The target is the DUF2087 domain-containing protein from Schistocephalus solidus, or possibly one domain of it.

Target sequence: MPWVARAALKSRRQHAGKSVVDFQRHLRVLAWQAYPNESLTELEVRILEKFVDGISRPEIRRQFLRDFPSSRKVALDIARREEAIYTACPLVQVSFPSSFGCH

Starting minibinder sequence: SKKMKKLKKKLKKLLKKLKKLKKKYDDPDIEDMIYDVKDMLKYIRNKPSYGKGQIKMIKEFIEKVKNFIDEYKSQ

Folding the sequences together gives this model.
């Protein structure tokens, strides 16, 4: 039912613990279901818009609003890179004692 | 149905080719394309409406996957 998928797509947000890749895949399937008569190009635009709107990290969303990604793939690549950096923060903090001086 | 069965068969062949490429190249774009094809196959299996626009979109998707693979074959 397209109207059910449109409602789901409207409300879909990235939840805690869900990777940006998994989030994008869910949006893609919902878009295919919600808009069965649109071209692949039109669907890619809808997926991109919902991805930007629903991503959980405000710093990534703010980056997208300042420099809107040219495509869904570019948006995903940026978000994936940021996600990897964020995951590494606890390791960097542990590996970098405060008494260690820069020489 | 018969037209959709043919498209499904093409996607399964492309999936096999992508899995072979994944063994040869360490590129996350290949893995992303594998998931995209799997998701399209699941979508088709769930029997969506088969309007003119739906078939066209799936054919466009198949062409996109074929072009992606061809870029690697040219090496």
């Amino acid at each position: 039912m397209p109207w059910v998928a449109r409602a789901a797509l409207k409300s879909r947000r990235q939840h805690a613990g869900k990777s940006v890749v998994d989030f994008q895949r869910h949006l893609r399937v919902l878009a295919w279901q919600a808009y069965p008569n649109e071209s692949l190009t039109e669907l890619e635009v809808r997926i991109l818009e919902k991805f930007v709107d629903g991503i959980s990290r405000p710093e990534i969303r703010r980056q997208f609003l300042r420099d809107f990604p040219s495509s869904r793939k570019v948006a995903l690549d940026i978000a994936r890179r940021e996600e990897a950096i964020y995951t590494a923060c606890p390791l960097v903090q542990v590996s970098f004692p405060s008494s260690f001086g820069c020489h | 149905s018969k037209k959709m069965k043919k498209l499904k068969k093409k996607l399964k062949k492309l999936l096999k080719k992508l899995k072979k490429l994944k063994k040869k190249y360490d590129d996350p774009d290949i893995e992303d394309m594998i998931y995209d094809v799997k998701d399209m196959l699941k979508y088709i299996r769930n029997k969506p409406s088969y309007g003119k626009g739906q078939i066209k979109m799936i054919k466009e998707f198949i062409e996109k996957v074929k072009n992606f693979i061809d870029e690697y074959k040219s090496q």

All structures and binding outcomes here are computed predictions, and none comes from an experiment.

## Variant 1: position 60

Changing the binder's Glu60 to Leu makes a far poorer predicted binder than the starting design. Glu60, on helix 3, lies against target Leu40 and hydrogen bonds to its backbone, whereas the variant has no reliable modelled placement. Leucine offers a nonpolar surface but no side-chain hydrogen bond, so the polar contact may be what matters.

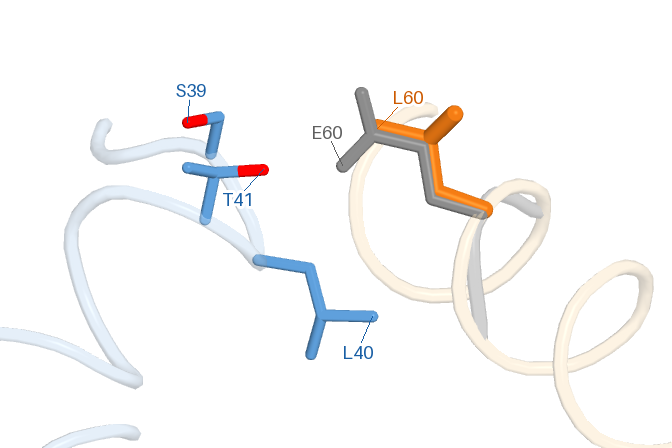
Glu60 to Leu, overlaid on the earlier pose, with the old side chain in gray, the new one in orange and target Ser39, Leu40 and Thr41 in blue. Only one of the repeated predictions is pictured each time, with dashes for its possible hydrogen bonds; the description keeps to bonds found in a majority of the models.

## Variant 2: position 43

With Tyr43 to Phe, on binder helix 2, computed binding drops sharply. The tyrosine rests against target Trp32 and Gln33 and hydrogen bonds to the Trp32 backbone. Phenylalanine lacks only the hydroxyl, yet the model cannot settle on a complex, which suggests that the ring alone is insufficient.

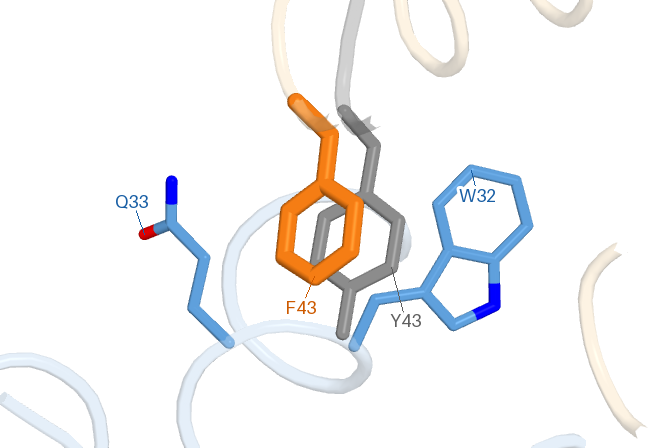
Tyr43 to Phe beside target Trp32 and Gln33.

## Variant 3: position 28

Substituting Pro28 to Ile in the binder raises predicted affinity greatly. The proline, early in helix 2, has no consistent target contact, while isoleucine reaches target Arg80. Its branched hydrocarbon plausibly covers the nonpolar stretch of the arginine that binder Asp32 pairs with. This variant becomes the working design.

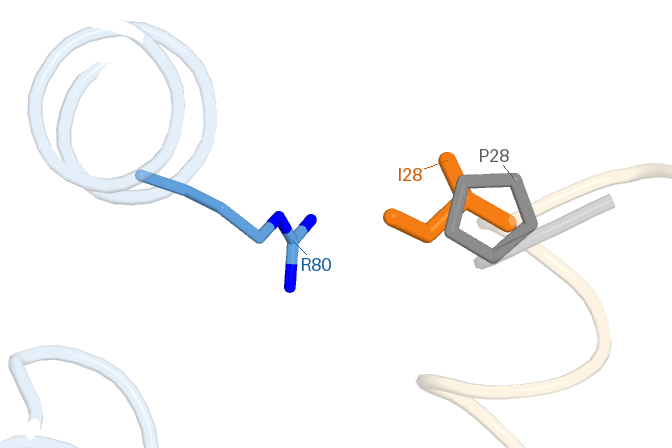
Pro28 to Ile beside target Arg80.

## Variant 4: position 43

The binder with Tyr43 to Arg is much less likely to bind, by the model. The tyrosine's contacts with target Trp32 and Gln33 give way to an uncertain pose. Arginine can donate hydrogen bonds, but a flexible, charged chain is probably a poor stand-in for a rigid phenol ring.

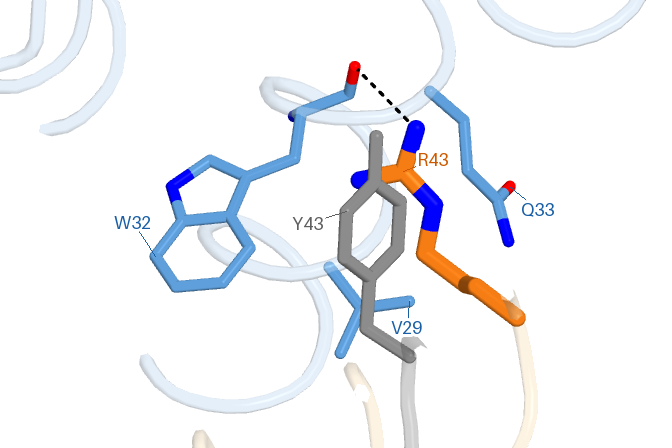
Tyr43 to Arg near target Val29, Trp32 and Gln33.

## Variant 5: positions 43 and 60

When the binder takes both Tyr43 to Met and Glu60 to Gln, the modelled interface deteriorates severely. The original residues hydrogen bond to the target backbone at Trp32 and Leu40 respectively, and the variant finds no dependable pose. Methionine lacks the ring and hydroxyl, and glutamine lacks the charge. Either could be responsible.

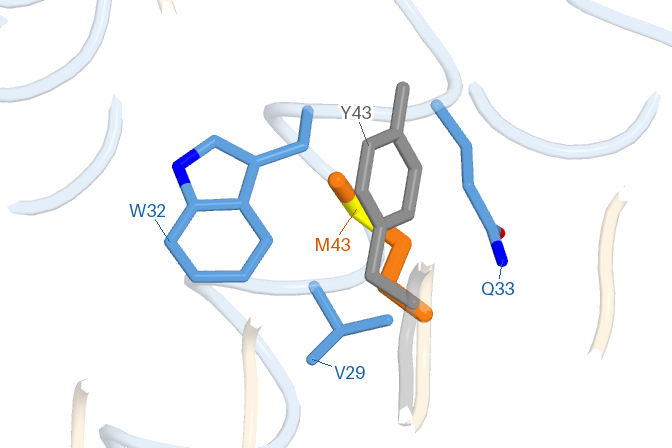
Tyr43 to Met, overlaid on the earlier pose, near target Val29, Trp32 and Gln33.

## Variant 6: positions 35 and 53

Tyr35 to Asn and Gly53 to Lys together make a better predicted binder. On helix 2, asparagine keeps the tyrosine's contact with target Arg25. On helix 3, lysine lies against target Asn37, where glycine only grazed the Pro36 and Asn37 loop. Binder Phe61 also gains contact with target Trp32, while binder Gln54 loses a backbone hydrogen bond to target Pro36. Fuller coverage of the loop may help, but neither substitution can be credited alone. Both enter the working design.

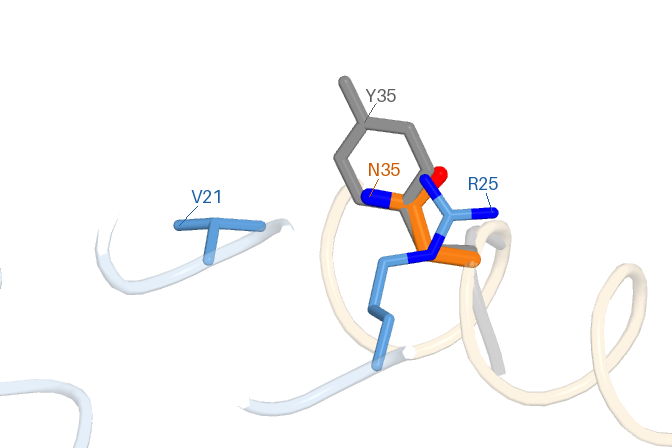
Tyr35 to Asn near target Val21 and Arg25.

## Variant 7: positions 32 and 39

Predicted affinity falls steeply with Asp32 to Arg and Asp39 to Val, both on binder helix 2. Asp32 forms a salt bridge with target Arg80, and Asp39 pairs with target Arg25 and Arg28 while touching Val29 and Trp32. The variant cannot be placed with any certainty. Removing both acids and adding a positive charge probably spoils the match to this basic face, though their separate effects are unknown.

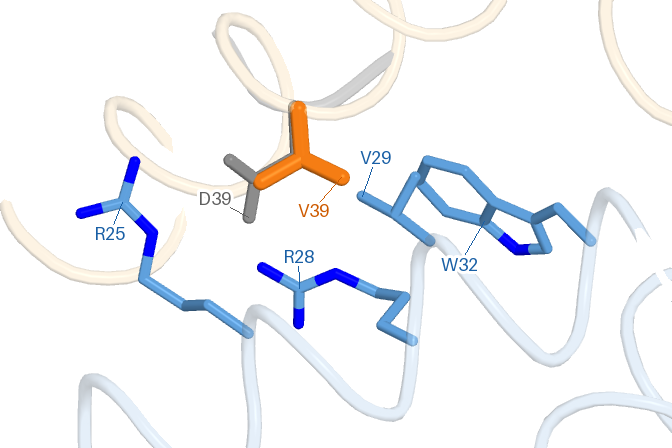
Asp39 to Val, overlaid on the earlier pose, among target Arg25, Arg28, Val29 and Trp32.

## Variant 8: position 26

Asp26 to Gly, in a binder loop, leaves computed binding essentially unchanged. Neither residue keeps contact with the target, which may explain the tolerance, although binder Asp36 loses its close fit against target Arg28. The working design retains Asp26.

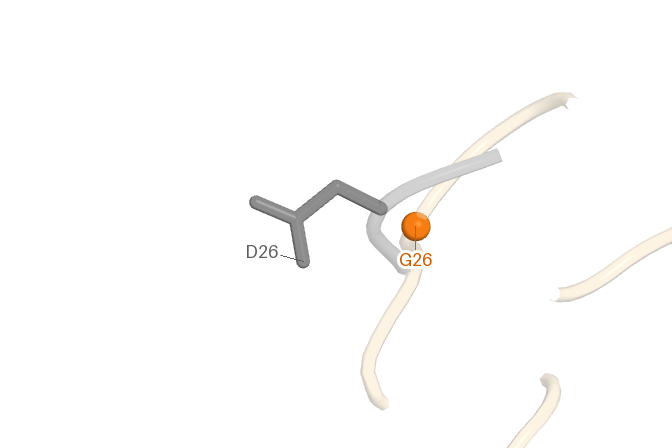
Asp26 to Gly, with no target residue near enough to draw.

## Variant 9: position 36

The modelled interface improves with Asp36 to Glu on binder helix 2. Aspartate forms salt bridges with target Arg28 and Arg72. Glutamate keeps the Arg72 bridge and still lies against Arg28, but no longer pairs with its charge and comes near the acidic target Glu44. Binder Phe61 also loses contact with target Trp32. These contacts do not explain the gain, though the longer acid may reach Arg72 more comfortably. Glu36 joins the working design.

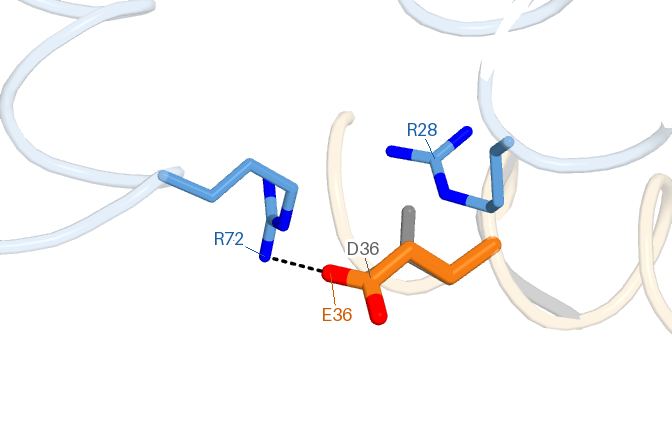
Asp36 to Glu with target Arg28 and Arg72.

## Variant 10: position 60

Glu60 to Tyr sends the binder's computed binding far down. The glutamate's hold on target Leu40 is replaced by an unresolved pose. Tyrosine can hydrogen bond, but its bulky, neutral ring presumably cannot meet that backbone as a carboxylate does.

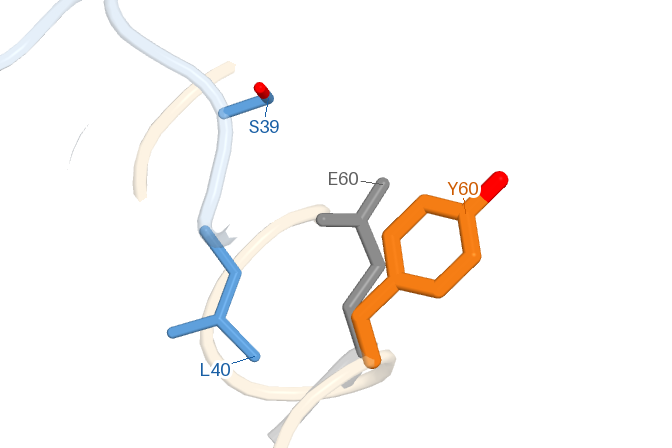
Glu60 to Tyr, overlaid on the earlier pose, beside target Ser39 and Leu40.

## Variant 11: position 61

Predicted affinity holds about level with Phe61 to Met on binder helix 3. Phenylalanine touches target Leu40, and methionine touches both Leu40 and Trp32. Elsewhere, binder Asp29 is no longer close to the like charge of target Asp77. Neither change brings a clear benefit, and either hydrophobic side chain seems adequate. Phe61 stays.

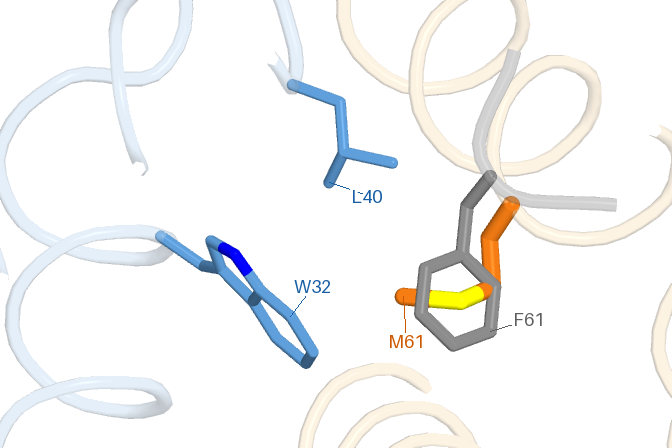
Phe61 to Met beside target Trp32 and Leu40.

## Variant 12: position 43

Tyr43 to Phe, now made in the current working design, again gives a much poorer predicted binder, with no trustworthy pose. Here the tyrosine contacts target Trp32 and Gln33 without a modelled backbone hydrogen bond. The hydroxyl therefore seems important, but that one bond cannot fully explain why.

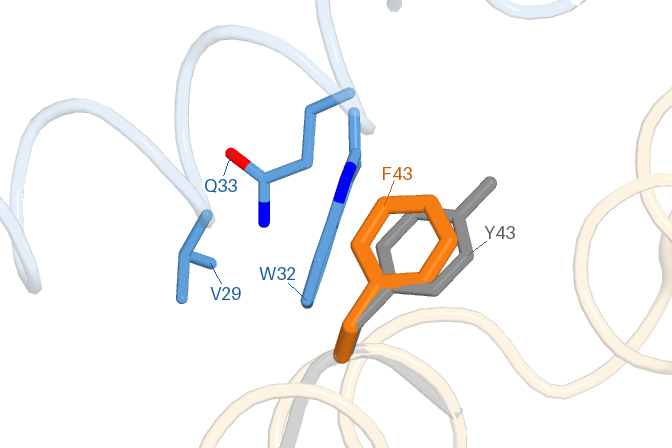
Tyr43 to Phe, overlaid on the earlier pose, near target Val29, Trp32 and Gln33.

## Variant 13: position 46

With Asn46 to Glu on helix 2, the binder is about as likely to bind as before, by the model. Asparagine only brushes target Gln33, while the longer glutamate hydrogen bonds to it. At the interface rim, such a bond may do little more than replace one to water. The substitution is not carried forward.

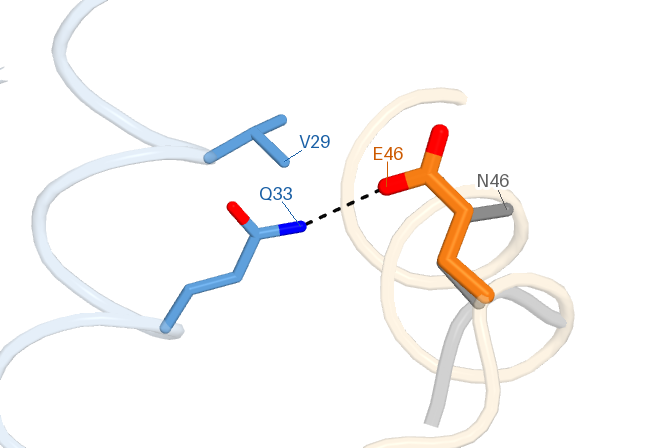
Asn46 to Glu near target Val29 and Gln33.

## Variant 14: position 54

Computed binding goes down with Gln54 to Leu on binder helix 3. Glutamine sits against target Pro36, which leucine scarcely reaches. Binder Tyr43 regains its hydrogen bond to the target Trp32 backbone, but binder Ile28 loses contact with target Arg80, binder Glu36 its salt bridge to target Arg72, and binder Asp39 its close fit against target Arg25. These scattered losses suggest a shift of the whole binder, so the working design keeps Gln54.

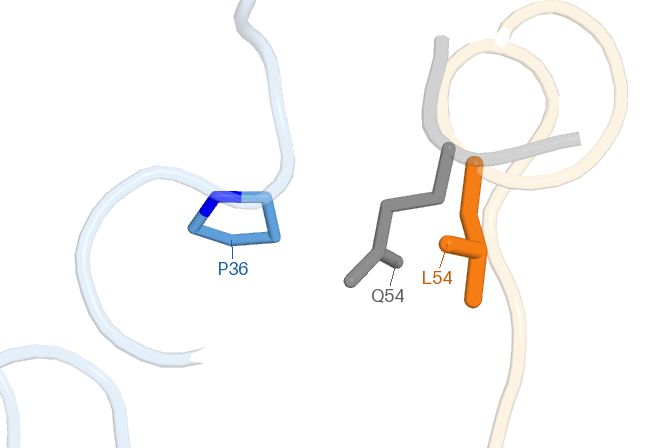
Gln54 to Leu beside target Pro36.

## Variant 15: positions 60 and 61

Combining Glu60 to Lys with Phe61 to Tyr in the binder causes a large fall in predicted affinity. Both original residues contact target Leu40, and the variant has no well-defined pose. Charge reversal at position 60 is a plausible cause, given the other substitutions there, but the added hydroxyl at position 61 may contribute.

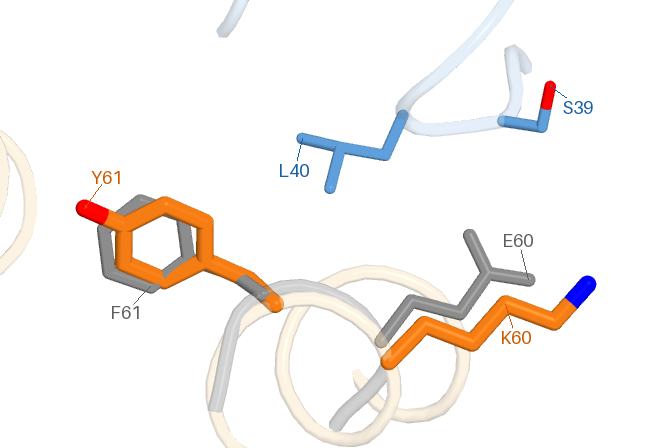
Glu60 to Lys and Phe61 to Tyr, overlaid on the earlier pose, near target Ser39 and Leu40.

## Variant 16: positions 36 and 53

The modelled interface deteriorates greatly when the binder carries Glu36 to Lys and Lys53 to Ser. Glu36 pairs with target Arg72 beside Arg28, and Lys53 meets target Asn37, but the variant's placement is uncertain. Lysine would likely be repelled by the arginines, and serine may be too short for the loop. The two effects cannot be separated.

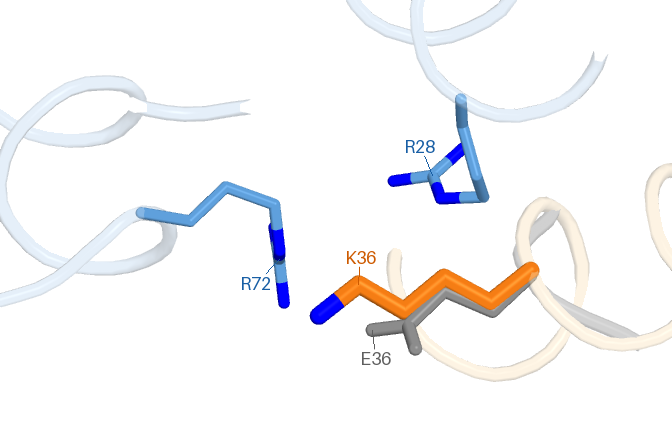
Glu36 to Lys, overlaid on the earlier pose, with target Arg28 and Arg72.

## Variant 17: positions 32 and 46

Asp32 to Ser with Asn46 to Asp leaves the binder far less likely to bind, by the model, and without a convincing pose. Asp32 pairs with target Arg80 despite lying near target Asp77, while Asn46 only skims target Gln33. Since position 46 tolerates glutamate, the lost salt bridge is the likelier cause, though it is not tested alone.

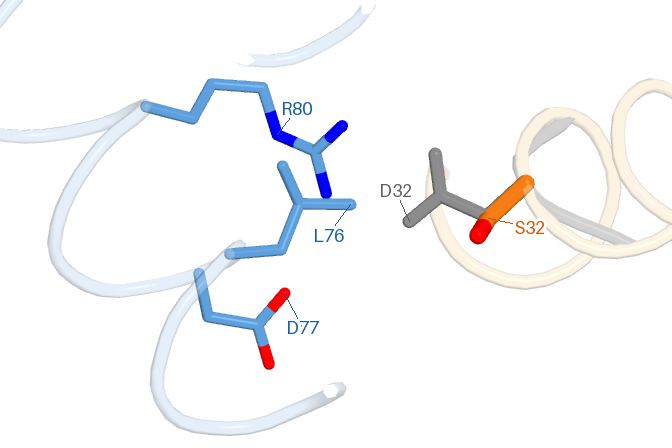
Asp32 to Ser, overlaid on the earlier pose, near target Leu76, Asp77 and Arg80.

## The final design

The best design overall is variant 9, which carries Pro28 to Ile, Tyr35 to Asn, Asp36 to Glu and Gly53 to Lys. It is a far better predicted binder than the start, with a confidently modelled interface.

Final sequence: SKKMKKLKKKLKKLLKKLKKLKKKYDDIDIEDMINEVKDMLKYIRNKPSYGKKQIKMIKEFIEKVKNFIDEYKSQ

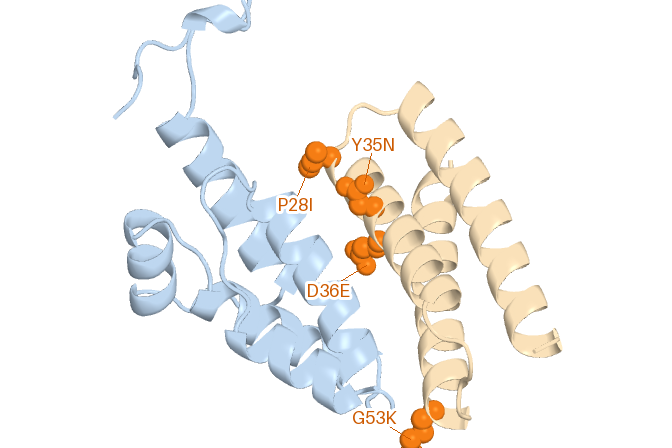
The final complex, with the target in pale blue, the binder in pale orange and the side chains that differ from the start as orange spheres.

## What the predictions favor

The predictions favor acids along binder helix 2, facing the target's basic residues: Asp29 at Lys73, Asp32 at Arg80, Glu36 (preferred to Asp) at Arg72, and Asp39 at Arg25 and Arg28. Beside them, the nonpolar binder Ile28 covers target Arg80, and binder Asn35 hydrogen bonds to target Arg25.

The target's hydrophobic patch of Trp32, Leu40 and Leu43 is met by binder Met40 and Met57, both untested, and by Phe or Met at position 61. At its edges, the model favors binder Tyr43 against target Trp32 and Gln33, and binder Glu60 at the target Leu40 backbone. Binder Gln54 and Lys53 cover the target's Pro36 and Asn37, although the benefit of Lys53 is seen only together with Asn35.

The predictions argue against replacing binder Tyr43 or Glu60, even with close relatives, and against leucine at position 54. They also disfavor neutralizing or reversing the acids at positions 32, 36 and 39, on evidence from paired substitutions only. Binder positions 26 and 46 appear to allow some freedom, and an extra contact does not by itself raise predicted affinity.